The target is an exosome protein from Euryarchaeota, possibly a single domain of it, and the binder is a nanobody.

Target sequence: MNPFGIAWIQIETFSHATEDIEKVKSLLSKFFSFEVTYNINKTYGHFGNEINIVTVELSRNKEIKDFISNFISIIDKAHVLETLERRLDEDGILFVRMNKERVYNDDFTIDDNGDILISMKFVTYPKSREKVIENGKLLFSN

Starting nanobody sequence: QVQLVETGGGLVQPGGSLRLSCTASGFSLHYFTTTWYRQAPGKQRELVAVILFGGSIKNYTDSVRGRFTISRDNTKNMVYLQMNSLKPEDTAVYYCNVNFAKSWGQGTQVTVSS

Predicted starting complex, target first:
């Protein structure tokens, strides 16, 4: 059971044809203390212009718990708290972006123009935006 | 749940143009990578065009590059596929999707025939 009320987590980035896909996977692995499945969606192009969309999706409660424990330890929680309502959409999906080059250097600073997208779906029963915001505040307060 | 709806298909002559629309309910397309796929009868579904989250990076499969343009209108929560210089081999059902959607919409039929 995850105590956070999160149904799924997705991390997405992309790889240009000149980037080593294994280096991109290694970058994403910094968010996980466990093995994950990398979904790669290739976009075709002229030689050298291919873009690979690299995604990790977590839907099992143990994986979500382990991810969140690590994520809380590396992210600027005060920044997320300050901006929380702007980062939650009407369906309870929280968005955080980071810069791929910075993450290569173990810098997990939030960058709202960054090329890594981290998304997580908060759920409540019954559906309540107020409770989703409250759950988000609890998550990032510790 | 996430719902994506494709519209704008039809019957068109070779060399003609169509504009497909992808709209979403229940989430904003603004923050998600959106991909157009197509599936011709008896063929596997293939990627046609993609617009990455953030909206500035786009890519296309080689057979449509220079003829098709993907774009996004965040104020209308829509993604478009402008298809110019259509060829018979573009005949297919076209689908839009985002990574976290677990099902396909009905798609929109494009038929290029004289």
């Amino acid at each position: 059971m995850n105590p956070f009320g999160i149904a799924w987590i997705q991390i997405e980035t992309f790889s240009h044809a000149t980037e080593d896909i294994e280096k991109v996977k290694s970058l994403l692995s910094k968010f996980f203390s466990f093995e994950v499945t990398y979904n790669i969606n290739k976009t075709y192009g002229h030689f050298g212009n291919e873009i690979n969309i690299v995604t990790v999706e977590l839907s099992r409660n143990k994986e979500i718990k382990d991810f969140i424990s690590n994520f809380i330890s590396i992210i600027d929680k005060a920044h997320v708290l300050e901006t929380l309502e702007r980062r939650l959409d009407e369906d309870g999906i929280l968005f955080v972006r980071m810069n791929k080059e910075r993450v290569y250097n173990d810098d997990f600073t939030i960058d709202d123009n960054g090329d890594i997208l981290i998304s997580m779906k908060f759920v409540t029963y019954p559906k309540s935006r107020e409770k989703v915001i409250e759950n988000g505040k609890l998550l990032f307060s510790n | 749940q996430v719902q994506l709806v494709e519209t704008g298909g039809g019957l068109v002559q070779p060399g003609g143009s169509l504009r497909l629309s992808c709209t979403a309910s229940g989430f904003s397309l603004h923050y998600f990578t959106t991909t157009w796929y197509r599936q011709a009868p008896g063929k596997q579904r293939e990627l046609v065009a993609v617009i990455l989250f953030g909206g500035s990076i786009k890519n296309y499969t080689d057979s449509v590059r220079g003829r098709f343009t993907i774009s996004r209108d965040n104020t209308k929560n829509m993604v478009y596929l402008q298809m110019n210089s259509l060829k018979p081999e573009d005949t297919a059902v076209y689908y839009c999707n985002v990574n976290f959607a677990k099902s396909w919409g009905q798609g929109t039929q494009v038929t290029v025939s004289s």

The site lies mainly on the target's strands, where aromatic and aliphatic residues such as Trp8, Phe14, Ile53 and Phe95 mix with polar ones such as Gln10, Glu12 and Thr43. Residues are numbered sequentially along each chain, without an antibody numbering scheme.

All structures and binding effects here come from a computer model, and none is measured. Each mutant is made from the best design so far, called the reference, and compared with it.

## Mutant 1

Problem: What happens when the nanobody takes Phe53Leu in CDR2 and Lys102Arg in CDR3?

Solution: It is predicted to bind much more weakly, so the starting design remains the reference. Phe53 rests against the target's Glu12, Arg97, Asp115, Ile116 and Leu117, while Lys102 forms a salt bridge with the target's Glu57. The mutant cannot be placed reliably. Arginine keeps the charge, making the lost ring the likelier cause, though neither mutation is tested alone.

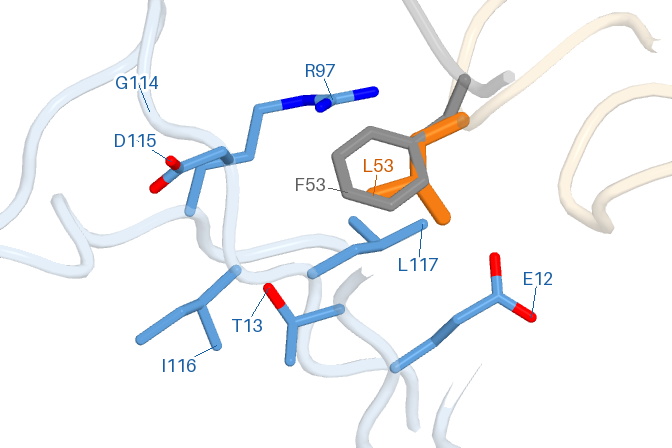
Phe53Leu near the target's Glu12, Arg97 and Leu117, with the old side chain gray, the new one orange and target residues blue. These views use one predicted model apiece and draw its polar contacts as dashes; a bond that most other predictions lack is treated as absent in the text.

## Mutant 2

Problem: How does the nanobody respond to Gly54Leu in CDR2 with Phe100Tyr in CDR3?

Solution: Predicted binding hardly changes, and neither mutation is kept. Gly54 only grazes the target's Arg97, whereas leucine reaches its Phe14 and Asp115. Phe100 leans on the target's Trp8, but tyrosine merely brushes its Gln10, Glu57 and Ile93. A gain and a loss may cancel.

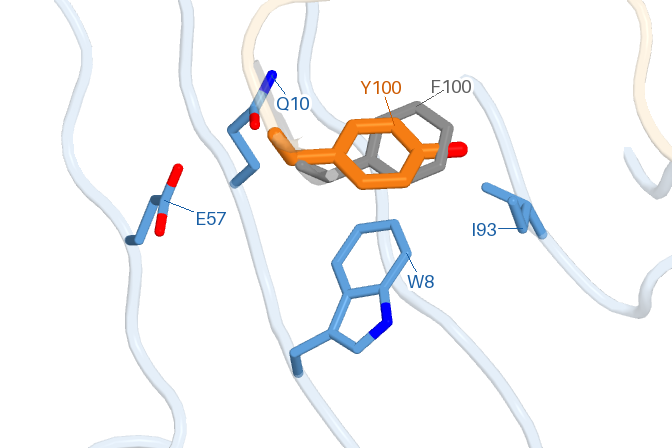
Phe100Tyr with the target's Trp8, Gln10, Glu57 and Ile93.

## Mutant 3

Problem: What does Gly26Asn in CDR1 do?

Solution: The mutant is expected to bind about as tightly as the reference, which stays. Both residues only skim the target's Asp91. Elsewhere, the binder's Phe27 and Thr61 settle against the target's Asp91 and Tyr44, respectively, while the binder's Asp62 loses a hydrogen bond to the target's His46 backbone.

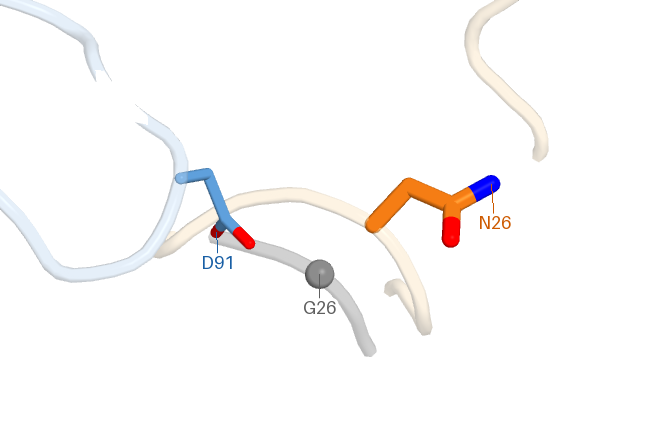
Gly26Asn beside the target's Asp91.

## Mutant 4

Problem: How do Thr33Ser in CDR1 and Val50Ser and Phe53Leu in CDR2 fare together?

Solution: Much weaker binding is predicted, and the mutant is dropped. In the reference, Thr33 hydrogen-bonds to the target's Glu12 and Val50 rests on the target's Thr43. All three side chains shrink, and no dependable arrangement emerges. Phe53Leu recurs from Mutant 1, adding suspicion without proof.

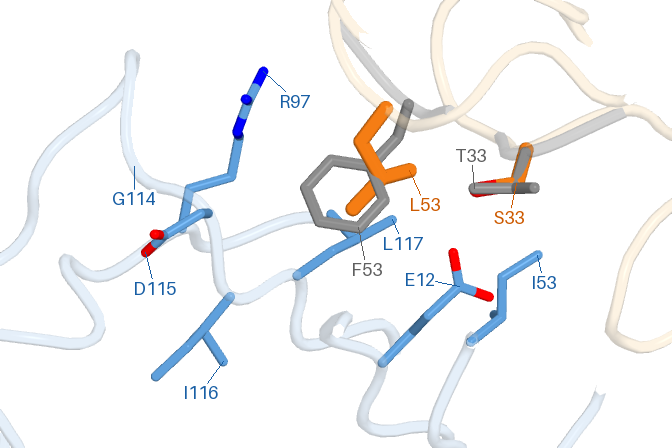
Phe53Leu and Thr33Ser, laid onto the reference's pose, near the target's Glu12, Ile53, Arg97 and Leu117.

## Mutant 5

Problem: What follows from Ile57Met in CDR2 plus Phe100Leu in CDR3?

Solution: This pair is predicted to bind more weakly and is set aside. The binder's Ile57 lies against the target's Phe14, and its Phe100 against the target's Trp8. Flexible methionine may fit less snugly than branched isoleucine, but the mutant's position is too uncertain to show which contact suffers.

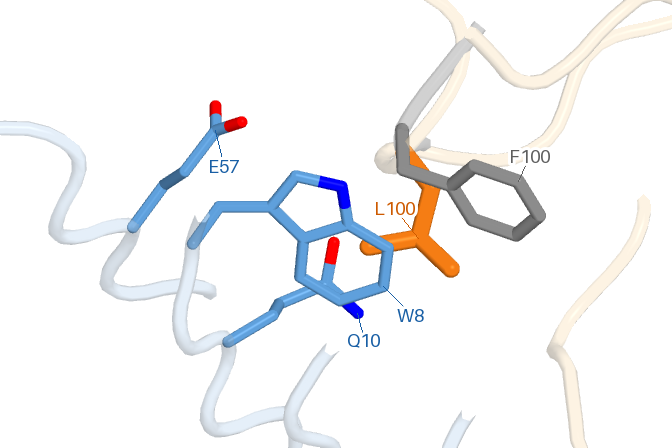
Phe100Leu with the target's Trp8, Gln10 and Glu57.

## Mutant 6

Problem: Consider Tyr31Met in CDR1, Leu52Gly in CDR2 and Phe100Gln in CDR3. How does binding respond?

Solution: The model predicts far weaker binding, leaving the reference unchanged. Tyr31 ordinarily meets the target's Phe95, Leu52 its Phe14 and Ile53, and Phe100 its Trp8. The mutant finds no convincing fit. Glycine plausibly leaves a hole over a hydrophobic patch, although any of the three mutations could contribute.

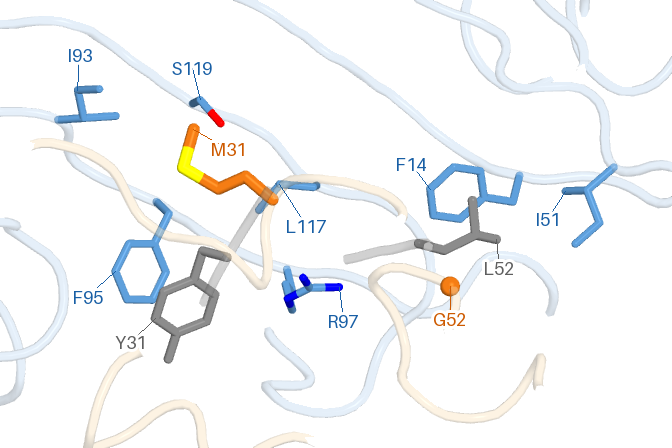
Tyr31Met and Leu52Gly near the target's Phe14, Ile51, Ile93 and Phe95.

## Mutant 7

Problem: What is the effect of Gly26Ser and Phe27Leu, neighbors in CDR1?

Solution: Computed binding stays about level, so the reference stands. Serine, like glycine, just brushes the target's Asp91. Phe27 lightly touches the target's Asp89 and Asp91, and leucine its Asp91 and Ile93. Such glancing contacts probably offer little to gain or lose.

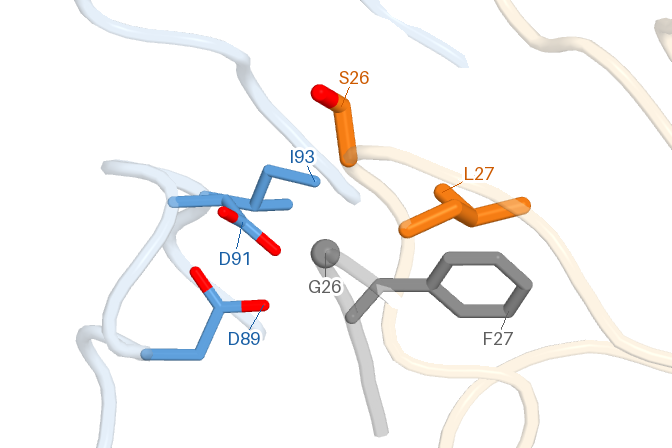
Gly26Ser and Phe27Leu with the target's Asp89, Asp91 and Ile93.

## Mutant 8

Problem: How does Tyr31Arg in CDR1 affect the complex?

Solution: The mutant is predicted to bind more tightly and becomes the reference. Arginine preserves tyrosine's packing against the target's Phe95 and adds a hydrogen bond to the backbone of the target's Arg86. Its long stem can lie along a ring while its tip donates hydrogen bonds, which may explain the gain.

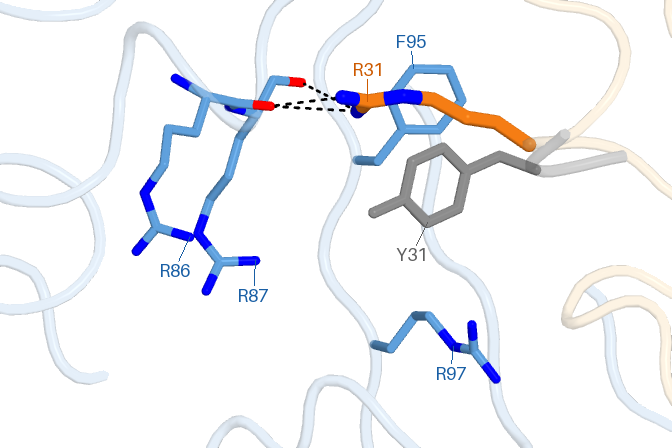
Tyr31Arg with the target's Arg86, Arg87, Phe95 and Arg97.

## Mutant 9

Problem: What comes of Asn59His in CDR2 together with Asn99Lys in CDR3?

Solution: The nanobody is expected to bind much more weakly, and both mutations are discarded. Asn59 hydrogen-bonds to the target's Thr43 and Asn49 backbone and rests on its Ile51, while Asn99 hydrogen-bonds to the target's Glu12. The model cannot position the mutant with confidence. Either larger side chain might crowd these close polar contacts.

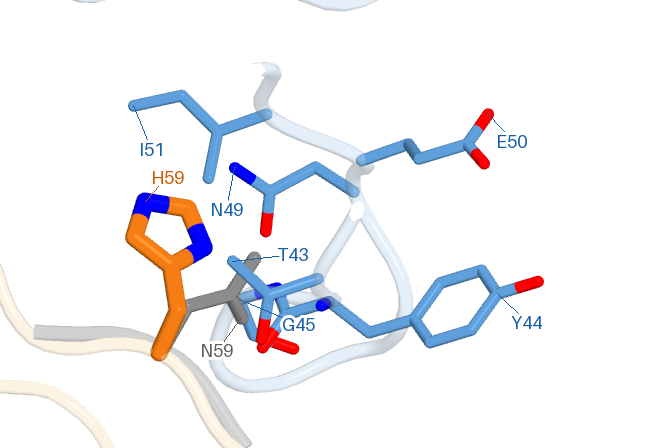
Asn59His with the target's Thr43, Tyr44, Asn49 and Ile51.

## Mutant 10

Problem: What happens when Phe27Leu in CDR1 is paired with Gly54Leu in CDR2?

Solution: Tighter binding is predicted, making this the new reference. Position 27 goes from faint contacts to a hydrogen bond between its backbone and the target's Asp91. Leu54 covers part of the target's Phe14, which glycine does not reach. The binder's Phe100 gains contact with the target's Gln10, though its Arg31 loses the bond to the target's Arg86. Both mutations appeared earlier in neutral mutants, so context seems to matter, and neither earns sole credit.

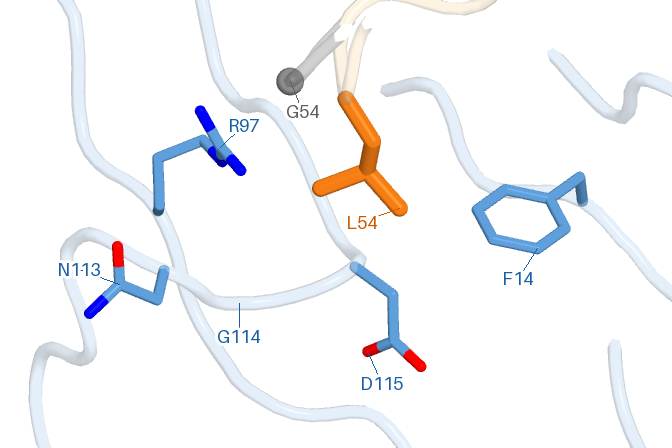
Gly54Leu with the target's Phe14, Arg97 and Asp115.

## Mutant 11

Problem: How does the nanobody fare with Leu27Val and Arg31Gly in CDR1?

Solution: It is predicted to bind far more weakly, so Mutant 10 remains the reference. Valine retains the backbone hydrogen bond to the target's Asp91. Glycine, however, gives up arginine's packing on the target's Phe95 and only grazes its Leu117. Uncovering that ring is the likelier cost.

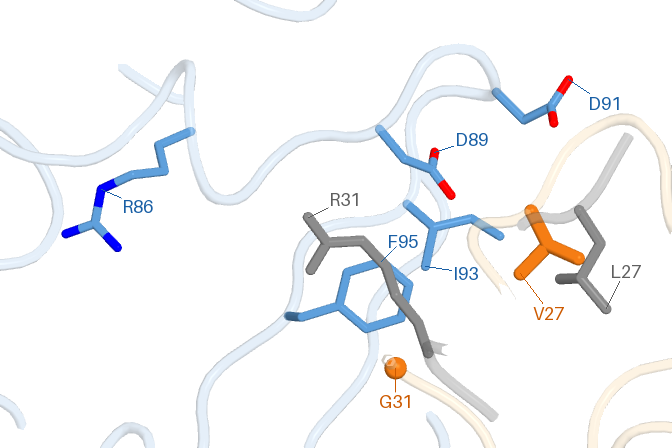
Leu27Val and Arg31Gly near the target's Arg86, Asp91 and Phe95.

## Mutant 12

Problem: What does Gly55Leu in CDR2 do?

Solution: The mutant is modelled as binding more weakly and is not kept. Neither residue makes lasting contact with the target, so contacts do not explain this. Glycine may permit a loop shape that leucine strains.

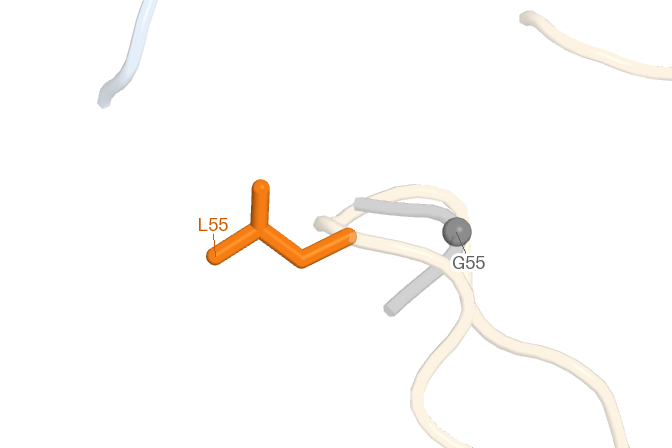
Gly55Leu, with no target residue close enough to be drawn.

## Mutant 13

Problem: What results from Asn59Thr in CDR2 and Phe100Ala in CDR3?

Solution: This mutant is predicted to bind much more tightly and takes over as the reference. Threonine keeps asparagine's hydrogen bond to the target's Thr43 and contact with its Ile51, and packs against its Tyr44 instead of bonding to that backbone. Alanine surrenders phenylalanine's packing on the target's Trp8 and Gln10.

Elsewhere, the binder's Val2, Thr33 and Leu47 gain packing with the target's Asp91, Glu12 and Asn41, respectively. The binder's Val50 leaves the target's Thr43, and its Asn99 loses the bond to the target's Glu12. The smaller side chains may let the nanobody reseat, but their contributions cannot be separated.

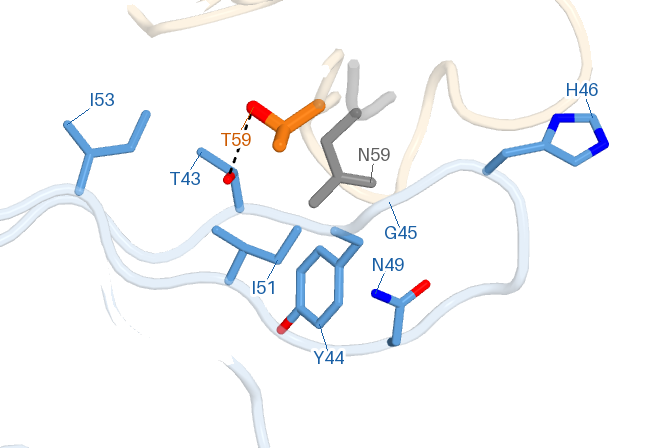
Asn59Thr with the target's Thr43, Tyr44, Ile51 and Ile53.

## Mutant 14

Problem: How do Ser28Asn and Arg31Leu in CDR1 combine with Val50Ile in CDR2?

Solution: Predicted binding is much weaker, and the reference holds. Position 28 stays clear of the target, while Leu31 and Ile50 keep their predecessors' contacts with the target's Phe95 and Ile53. The binder's Tyr60 gains the target's His46, but its Thr33 loses packing on the target's Glu12, and its Leu47 on the target's Asn41 and Thr43. Added bulk at 50 or lost charge at 31 may disturb the seating.

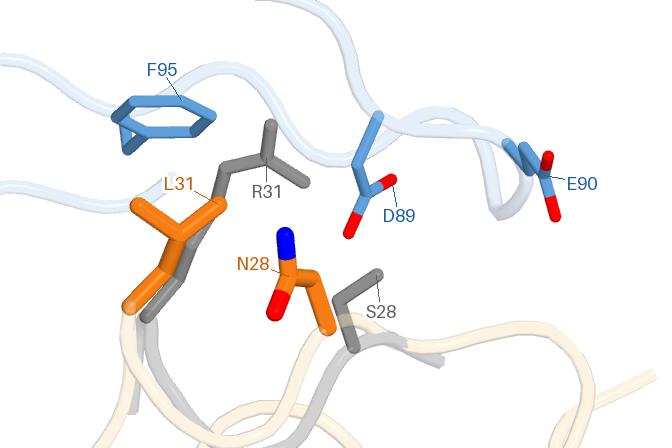
Ser28Asn and Arg31Leu near the target's Asp89, Glu90 and Phe95.

## Mutant 15

Problem: What is the effect of Asn99Glu in CDR3?

Solution: The mutant is expected to bind about as well as the reference and is not adopted. Asparagine by now only brushes the target's Gln10. Glutamate puts a negative charge near the target's Glu57, which would ordinarily repel it, and the contacts do not explain why this is tolerated.

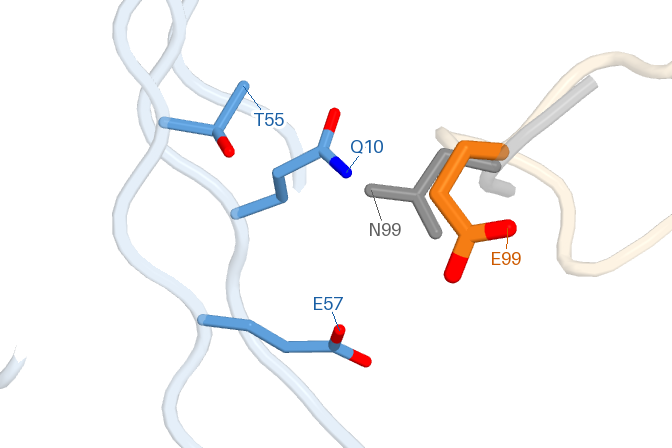
Asn99Glu with the target's Gln10, Thr55 and Glu57.

## Mutant 16

Problem: What happens with Phe32Val in CDR1, Ser56Asp in CDR2 and Asn99Ser in CDR3?

Solution: The nanobody is predicted to bind more tightly, and all three mutations are kept. Position 32 shifts from the target's Ile93 to its Phe95, while position 56 remains out of contact. Serine replaces asparagine's faint touch with backbone and side-chain hydrogen bonds to the target's Gln10. The binder's Leu27 also gains the target's Asp89 and Phe95, and its Phe53 the target's Phe14. Smaller residues may allow a closer approach, though no mutation is isolated.

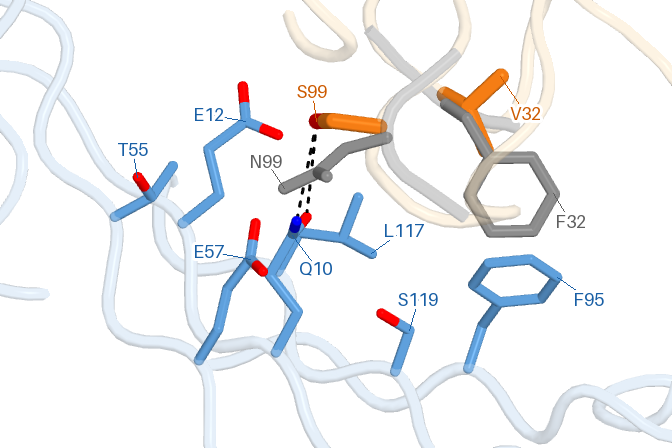
Phe32Val and Asn99Ser near the target's Gln10, Glu12 and Phe95.

## What the predictions favor

Mutant 16 is the best design, predicted to bind much more tightly than the start, with a confidently modelled interface. It carries Phe27Leu, Tyr31Arg, Phe32Val, Gly54Leu, Ser56Asp, Asn59Thr, Asn99Ser and Phe100Ala.

Final nanobody sequence: QVQLVETGGGLVQPGGSLRLSCTASGLSLHRVTTTWYRQAPGKQRELVAVILFLGDIKTYTDSVRGRFTISRDNTKNMVYLQMNSLKPEDTAVYYCNVSAAKSWGQGTQVTVSS

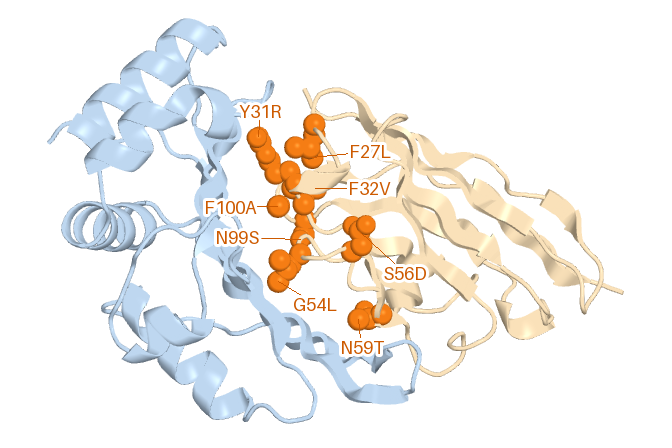
The final complex, with the target pale blue, the nanobody pale orange and side chains that differ from the start as orange spheres.

The predictions favor covering two aromatic residues on the target. Its Phe14 is met by the binder's hydrophobic Leu52, Phe53, Leu54 and Ile57, with the Phe53 ring also reaching the target's Arg97 and Leu117. The target's Phe95 is met by the binder's aliphatic Leu27 and Val32 and by Arg31, the only gain traced to a single mutation.

Around these patches, the model favors small hydrogen-bonding residues: the binder's Thr33, Thr59 and Ser99 pair with the target's Glu12, Thr43 and Gln10, respectively. Binder position 100 needs no ring, at least alongside Thr59, and position 26 tolerates small polar residues.

The predictions argue against leucine in place of the binder's Gly55. More tentatively, since these mutations come in combinations, they discourage losing the ring at 53, stripping the side chain from 31 or 52, and placing histidine at 59 or lysine at 99.